The target was methylated-DNA--protein-cysteine methyltransferase from the Terrabacteria group.

Target sequence: MDGAGFQGRVAAAVAAIPPGTVSTYGEVAVEAGFTTGASRAVGNVLQRVEGLPWWRVVTASGRLVPGLEERHAQLLRAEGVALSAGRVGLPGARRPASSARPPAGEHR

Starting nanobody, numbered sequentially along the chain: QVQLQESGGGLVQAGGSLRLSCAVSGSFFGIISMGWYRQAPGKQREFVASILFDGRIDYRDSVKGRFTISRDNAKNTVYLQMNSLKPEDTAVYYCNAKIVDDIDSEDYYDYWGQGTQVTVSS

Modelled complex:
């Protein structure tokens, strides 16, 4: 897999996540044109490429980055994303990545 | 397997400078922070400097203004530029990284290098 091509596509997919919304690592991989098997490599791109809105990417269970939960939560709350018990609310089943965000009208 | 490798230690005169490097290799999901600790003979290991994934930096008070931590994200490498070295800075310097091993991990683990000796002669 071409590292420059993968990195560029993942970076574009992450940069496209609207403020106040989140995607999972697997959803980012699929949005970038790969499979959910590339989810681990998405994490690596977030490490390497500065300036990406990394806080908008969470695990499928809504878990924040271990060891950075306070900062991660702060960034999400500043964009109006609600947290419950330290997680982003991803009700029951996973929603499709870029198409699942409710319309504008949130109050945070 | 995650490994940390330090380099750049050595003998230097008081007032001199050294640059330490530490590279992380192996398979992992993400690095939360990288940093430096040091241990002088007969003393406990003490914090020197850290840099978090989001770029926040912290220093031990006694090294502020003399030491600079920086990171090359593309190389998973952290550096410690040590200026105005004093005999009190003599120690084995250890690289530390807090690393999330897998995407589903609920926690991180501390990983340590083998250490590099810094000796500052008066």
């Amino acid at each position: 897999m071409d590292g420059a091509g993968f990195q560029g596509r993942v970076a574009a997919a992450v940069a496209a996540i609207p403020p106040g919304t989140v995607s999972t690592y697997g959803e980012v991989a699929v949005e970038a044109g790969f499979t959910t098997g590339a989810s681990r490599a998405v994490g690596n791109v977030l490490q390497r490429v500065e300036g990406l809105p990394w806080w908008r990417v969470v695990t499928a269970s809504g878990r924040l980055v271990p060891g950075l939960e306070e900062r991660h939560a702060q960034l999400l709350r500043a964009e109006g994303v609600a947290l419950s018990a330290g997680r982003v609310g991803l009700p029951g089943a996973r929603r499709p990545a870029s198409s699942a965000r409710p319309p504008a009208g949130e109050h945070r | 397997q995650v490994q940390l490798q330090e380099s750049g230690g050595g003998l230097v005169q008081a007032g001199g400078s050294l640059r330490l490097s530490c590279a992380v290799s192996g398979s992992f999901f993400g690095i939360i922070s990288m940093g430096w600790y040091r241990q002088a003979p007969g003393k406990q290991r003490e914090f020197v400097a850290s840099i978090l994934f989001d770029g926040r930096i912290d220093y031990r008070d006694s090294v502020k203004g003399r030491f600079t931590i920086s990171r090359d994200n593309a190389k998973n490498t952290v550096y410690l530029q040590m200026n105005s070295l004093k005999p009190e800075d003599t120690a084995v310097y250890y690289c530390n990284a807090k690393i999330v091993d897998d995407i589903d991990s609920e926690d991180y683990y501390d990983y340590w290098g083998q250490g590099t000796q810094v000796t500052v002669s008066s």

All structures and binding outcomes here were predicted by computation, and none was measured in an experiment.

In round 1, R56I with D107G was predicted to be an affinity-reducing change. The binder's Arg56 had made no consistent contact, and its Asp107 had only grazed target Pro66. The variant could not be placed reliably on the target, which these sparse contacts did not explain. The starting design remained the parent.

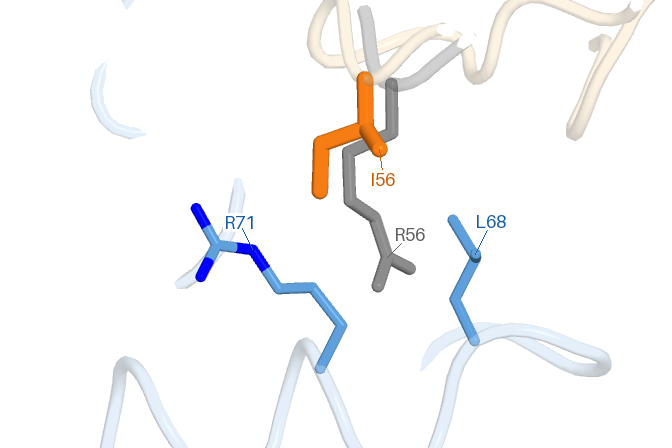
R56I near target Leu68 and Arg71, with the old side chain gray, the new one orange and target residues blue. Only one of the repeated predictions is pictured each time, with dashes for its possible hydrogen bonds; the description keeps to bonds found in a majority of the models.

Set against the parent, the round 2 variant with F28R, F29Y and F53Q was a far weaker predicted binder, with no dependable binding mode. The binder's Phe29 had rested against target Tyr25, Arg40 and Gly43, and its Phe53 against target Leu46, Gln47, Trp54 and Leu68. More polar side chains may have suited these patches poorly.

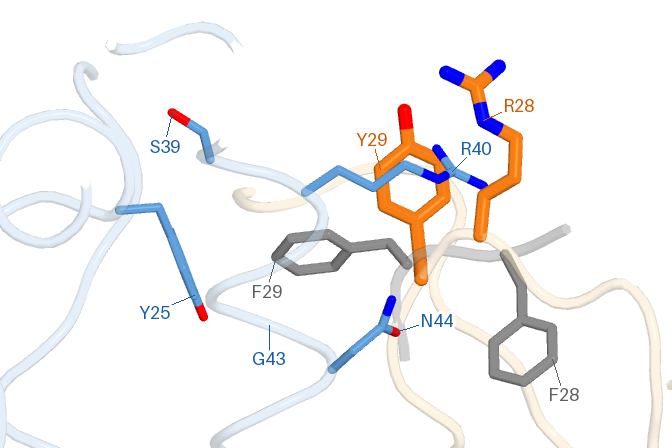
F29Y and F28R overlaid on the parent's pose, near target Tyr25, Arg40 and Gly43.

Once G30L, I32P and D107G were introduced in round 3, the binder was predicted to bind far more tightly. In CDR1, Gly30 had only brushed target Gln47, whereas Leu30 reached target Gly43 and Val65, plausibly filling empty space. Binder Pro32 met target Val65 and Leu68, where isoleucine had met Gly67 and Leu68, and binder position 107 stayed peripheral. No swap was isolated, and all three passed into the new parent.

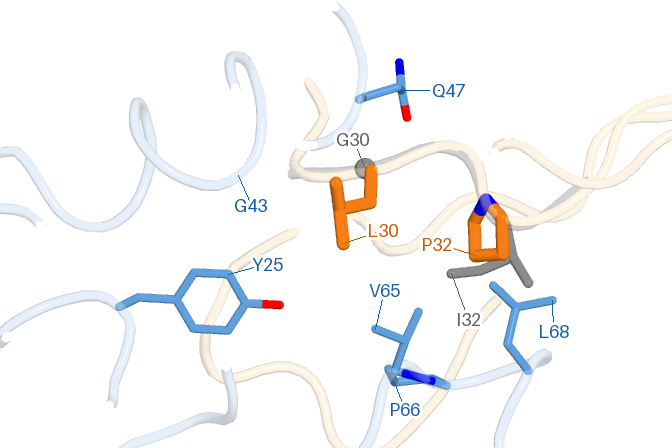
I32P and G30L near target Gly43, Val65 and Leu68, with the old binder overlaid on the new pose.

The binder bearing P32A, S105D and E106Y in round 4 was predicted to stick far worse than the parent, and its placement was uncertain. Binder Pro32 had leaned on target Val65 and Leu68, and the backbone of binder Ser105 had hydrogen-bonded to target Arg63. Losing the proline ring may have left CDR1 less well ordered.

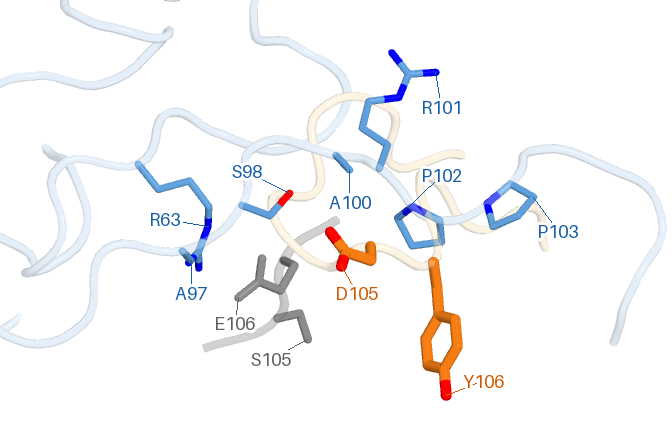
E106Y and S105D overlaid on the parent's pose, near target Arg63 and Arg101.

In round 5, P32E, D101S and Y108N left the binder binding far less tightly in the model, without a clear position on the target. They put a charge beside the target's nonpolar Val65 and Leu68, removed a ring from its Gly67 and took an acid away from its Arg40. Any of these could have contributed.

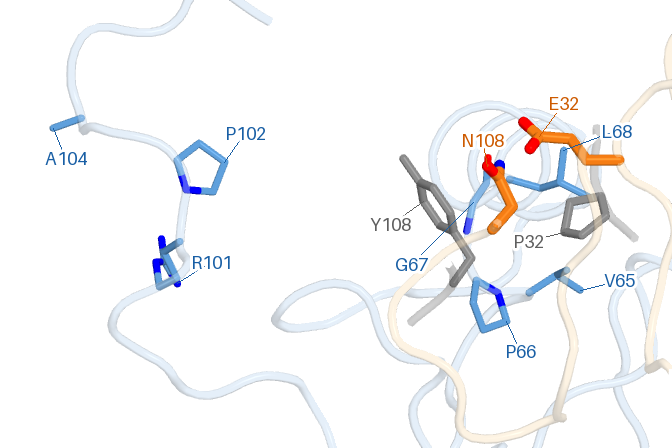
P32E and Y108N near target Val65, Pro66, Gly67 and Leu68.

Round 6 altered the binder by F29I, S105R and D110N, and its predicted grip loosened. Binder Ile29 still met target Arg40 and Gly43 and gained a backbone hydrogen bond to target Asn44, but it missed target Tyr25. Binder Arg105 lacked serine's backbone bond to target Arg63, and the salt bridge from binder Asp102 to target Arg40 also disappeared.

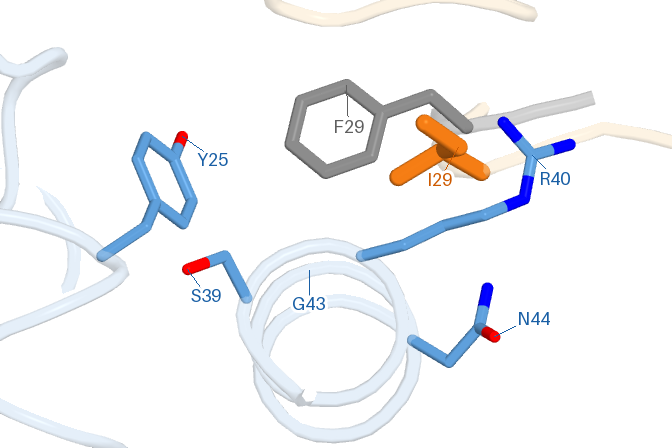
F29I near target Tyr25, Arg40, Gly43 and Asn44.

In round 7, F53R with G107D was computed to be a strongly affinity-reducing change, and no trustworthy complex emerged. The binder's Phe53, in CDR2, had nestled against target Gln47, Trp54 and Leu68, where a charged arginine would probably be costly to bury. G107D restored the starting residue at the rim of the interface.

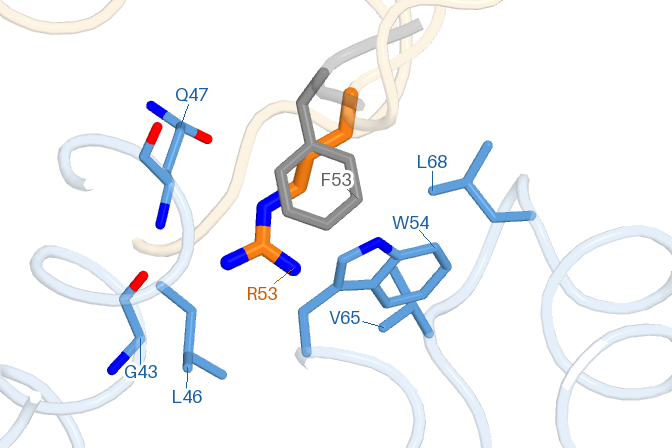
F53R overlaid on the parent's pose, near target Gln47, Trp54 and Leu68.

The round 8 variant with F28P, I103A and G107I was a weaker predicted binder than the parent. Binder Pro28 lost the backbone hydrogen bond to target Arg40. In CDR3, Ala103 seemed too short to reach target Tyr25 and Ser39 as isoleucine had. Contacts gained elsewhere, including one from binder Glu106 to target Ser61, apparently did not compensate.

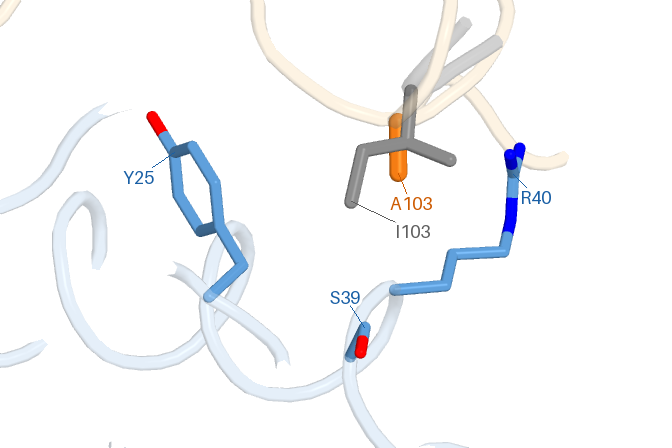
I103A near target Tyr25, Ser39 and Arg40.

With F29Y, L30G and Y108K in place for round 9, the binder was expected to bind far more loosely, and its orientation was unresolved. The swaps removed the leucine covering target Gly43 and Val65, added a hydroxyl to the ring beside target Tyr25, and replaced the ring over target Gly67 with a flexible, charged chain.

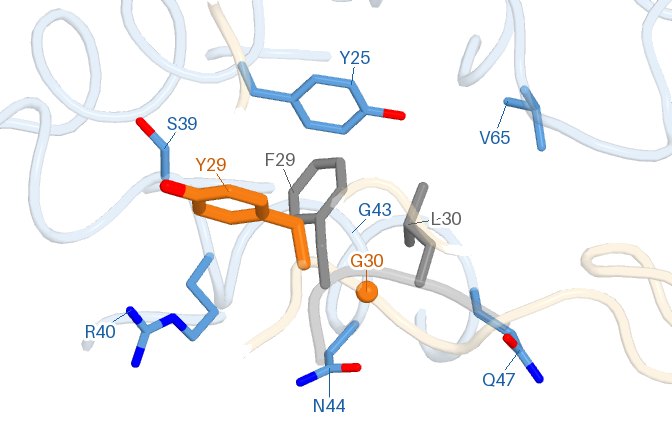
F29Y and L30G near target Tyr25, Gly43 and Val65.

In round 10, the binder bearing L30Y, F53Y and E106Y was modelled as sticking far worse than the parent, with no reliable fit. The binder's Leu30 and Phe53 had made close contacts around target Val65 and Trp54, respectively. Tyrosine's extra bulk and hydroxyl may have been hard to accommodate there. Binder Glu106 had merely skimmed target Arg63 and Pro66.

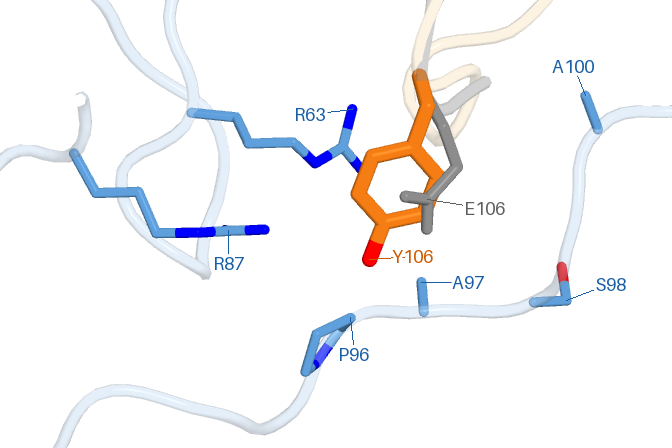
E106Y near target Arg63, Arg87 and Pro96.

F29D, P32L and D54Y, in round 11, were predicted to leave the binder binding far less tightly, in no well-defined arrangement. Aspartate at binder position 29 could hardly mimic a ring lying against target Tyr25. Tyrosine at binder position 54 also removed the charge that had paired with target Arg71.

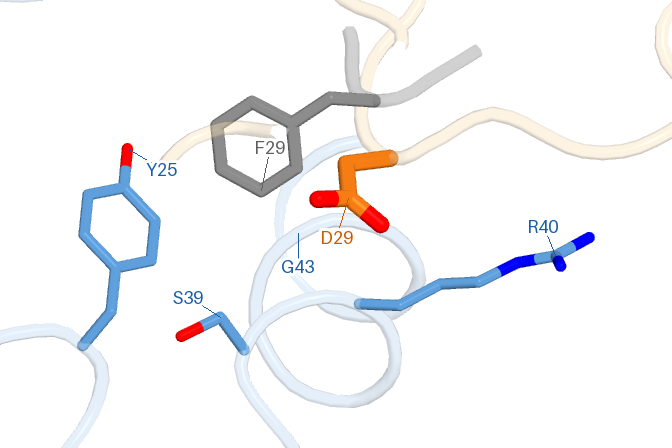
F29D near target Tyr25, Ser39, Arg40 and Gly43.

Round 12 altered the binder by L52W and Y109K, which tightened its predicted grip. In CDR2, Leu52 had touched only target Leu68, while the broader Trp52 covered target Gly67 as well. Binder Phe29 gained a backbone hydrogen bond to target Asn44, though binder Pro32 drew away from target Leu68. Binder position 109 made no lasting contact before or after, so the contacts pointed toward the tryptophan, but neither swap was tested alone. Both entered the new parent.

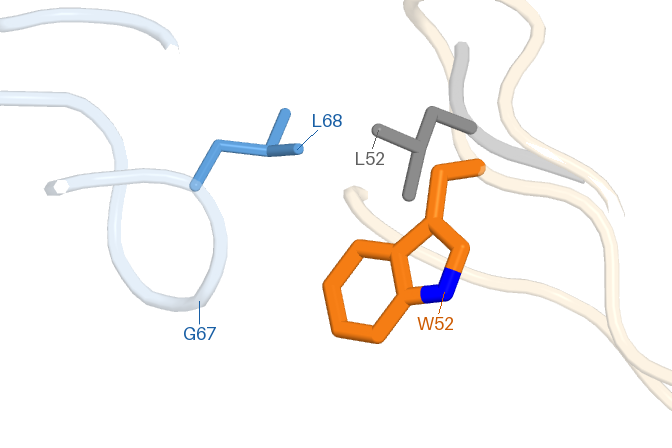
L52W near target Gly67 and Leu68.

In round 13, I31T with I103T was a sharply affinity-reducing change in the prediction. Binder Thr31 kept the backbone bond to target Gln47 and traded isoleucine's packing there for a hydrogen bond. Binder Thr103 lost hold of target Tyr25, and the binder's Phe29 and Leu30 came off target Gly43. New polar contacts appeared to be a poor exchange for nonpolar ones.

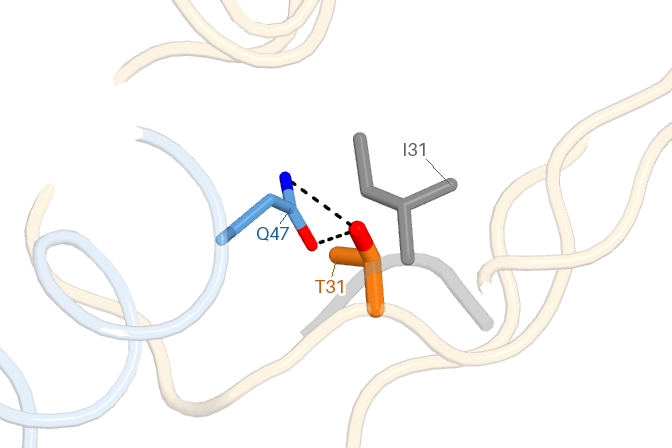
I31T near target Gln47.

Compared with the parent, the round 14 variant with L30F, I31R and F53W was a weaker binder in the model. Binder Phe30 no longer met target Gly43, and binder Arg31 held target Gln47 only through the backbone. Binder Trp53 gained a hydrogen bond to the backbone of that glutamine but lost target Val65. The larger side chains probably fitted less snugly.

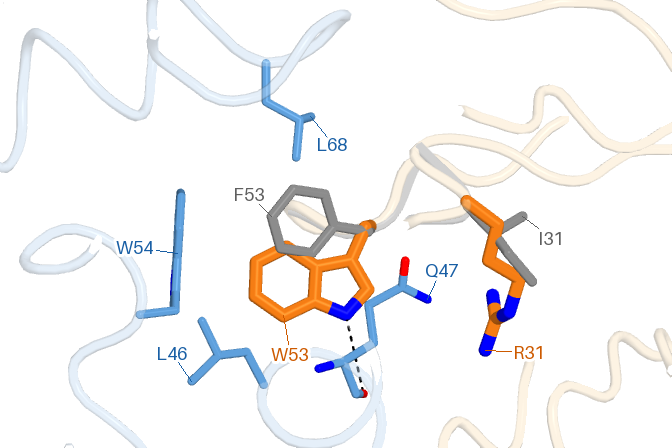
F53W and I31R near target Gln47, Trp54 and Leu68, with the old binder overlaid on the new pose.

Once it carried F28I, F29L and Y108F in round 15, the binder was computed to bind far more loosely. Binder Ile28 lost the backbone bond to target Arg40. Binder Leu29 kept target Tyr25 and Arg40 but gave up Gly43 and Asn44. Binder Phe108 still lay against target Pro66 and Gly67, so the visible losses were in CDR1.

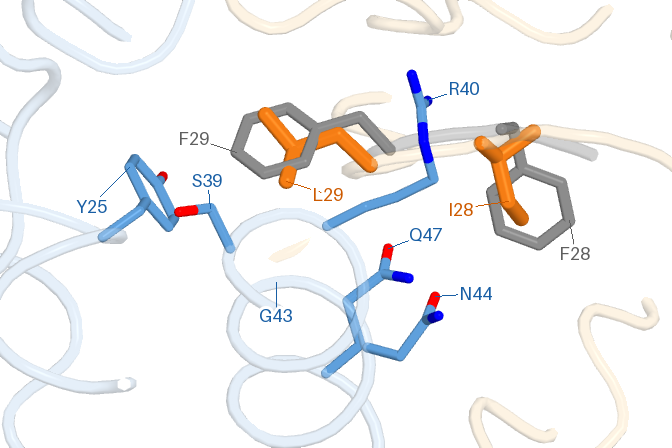
F29L and F28I near target Tyr25, Arg40, Gly43 and Asn44.

The binder bearing I103L and S105G in round 16 was expected to stick worse than the parent. Its Leu103 still reached target Tyr25, but its Gly105 lost the backbone bond to target Arg63, and its Asp102 no longer paired with target Arg40. A change in the shape or flexibility of CDR3 was a possible cause.

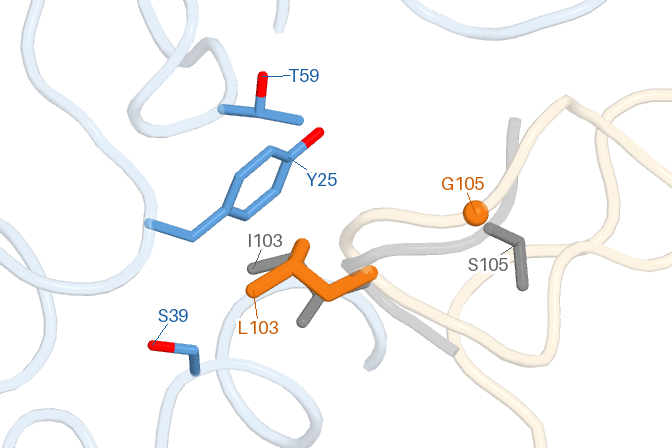
I103L and S105G near target Tyr25, Ser39 and Thr59.

In round 17, F29R, P32G and I103V left the modelled binder binding far less tightly, with no credible placement. The binder's Phe29 and Ile103 had both pressed against target Tyr25. Arginine would have brought a like charge near target Arg40, valine offered less reach, and glycine may have slackened CDR1.

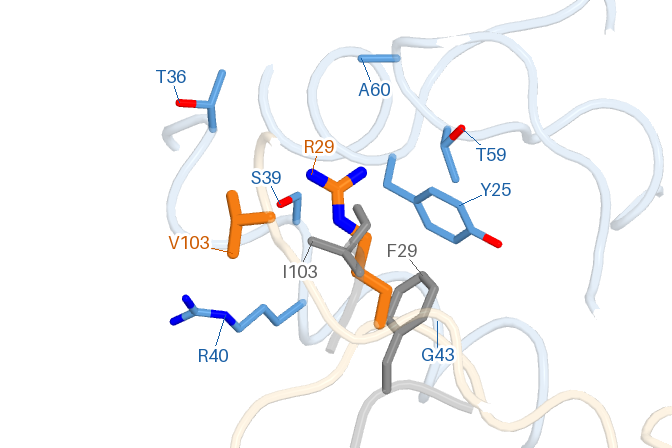
F29R and I103V near target Tyr25, Ser39 and Arg40.

Round 18 altered the binder by F28Y, F29L and P32L, and its predicted grip loosened greatly. The backbone bond at binder position 28 moved from target Arg40 to Asn44. Binder Leu29 kept phenylalanine's partners, and binder Leu32 reached target Leu68. Elsewhere, binder Trp52 lost target Gly67 and binder Tyr108 lost target Pro66. These shifts only partly explained so large a drop.

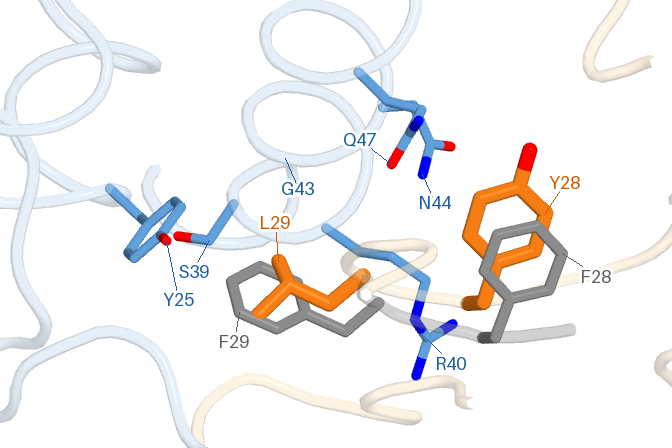
F29L and F28Y near target Tyr25, Arg40, Gly43 and Asn44.

In round 19, L30T, D54M and D101Q together were predicted to reduce affinity greatly, and the bound structure was uncertain. Binder Leu30 had spanned target Gly43, Gln47 and Val65, probably too wide a patch for threonine. Binder Asp54 had rested on target Trp54, and the backbone of binder Asp101 had bonded to target Arg40.

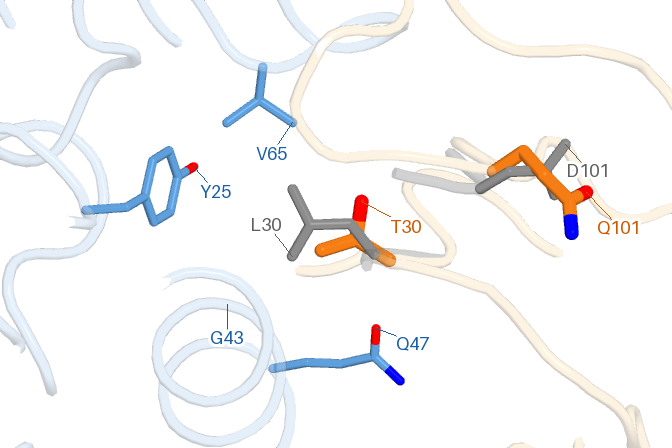
L30T and D101Q near target Tyr25, Gly43, Gln47 and Val65.

The best design came from round 12 and carried G30L, I32P, L52W, D107G and Y109K. It was predicted to bind far better than the starting nanobody, with a confidently modelled interface.

Final sequence: QVQLQESGGGLVQAGGSLRLSCAVSGSFFLIPSMGWYRQAPGKQREFVASIWFDGRIDYRDSVKGRFTISRDNAKNTVYLQMNSLKPEDTAVYYCNAKIVDDIDSEGYKDYWGQGTQVTVSS

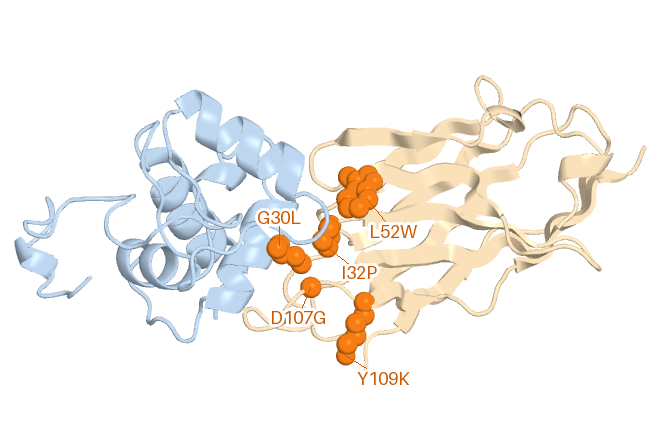
The whole final complex, with the target pale blue, the binder pale orange and side chains that differ from the start as orange spheres.

The predictions favored a binder with a closely fitted nonpolar center. This meant phenylalanine at position 29 against target Tyr25, Arg40 and Gly43, leucine at 30 across target Gly43, Gln47 and Val65, and phenylalanine at 53 against target Gln47, Trp54, Val65 and Leu68. Around these, they favored isoleucine at binder positions 31 and 103, beside target Gln47 and Tyr25 respectively, and proline at binder position 32. The rings of the binder's Trp52 and Tyr108 suited the target loop from Pro66 to Leu68.

The favored polar contacts centered on target Arg40, held by the binder's Ser27, its backbone at 28 and 101, and a salt bridge from its Asp102. Bonds from the binder's backbone to target Asn44, Gln47 and Arg63 added to these. The predictions disfavored variants that put charged or more polar residues in the nonpolar center, enlarged binder positions 30 and 53, shortened 103, or replaced the binder's Phe29 or Pro32. Because swaps always came in groups, each single-position preference remained an inference.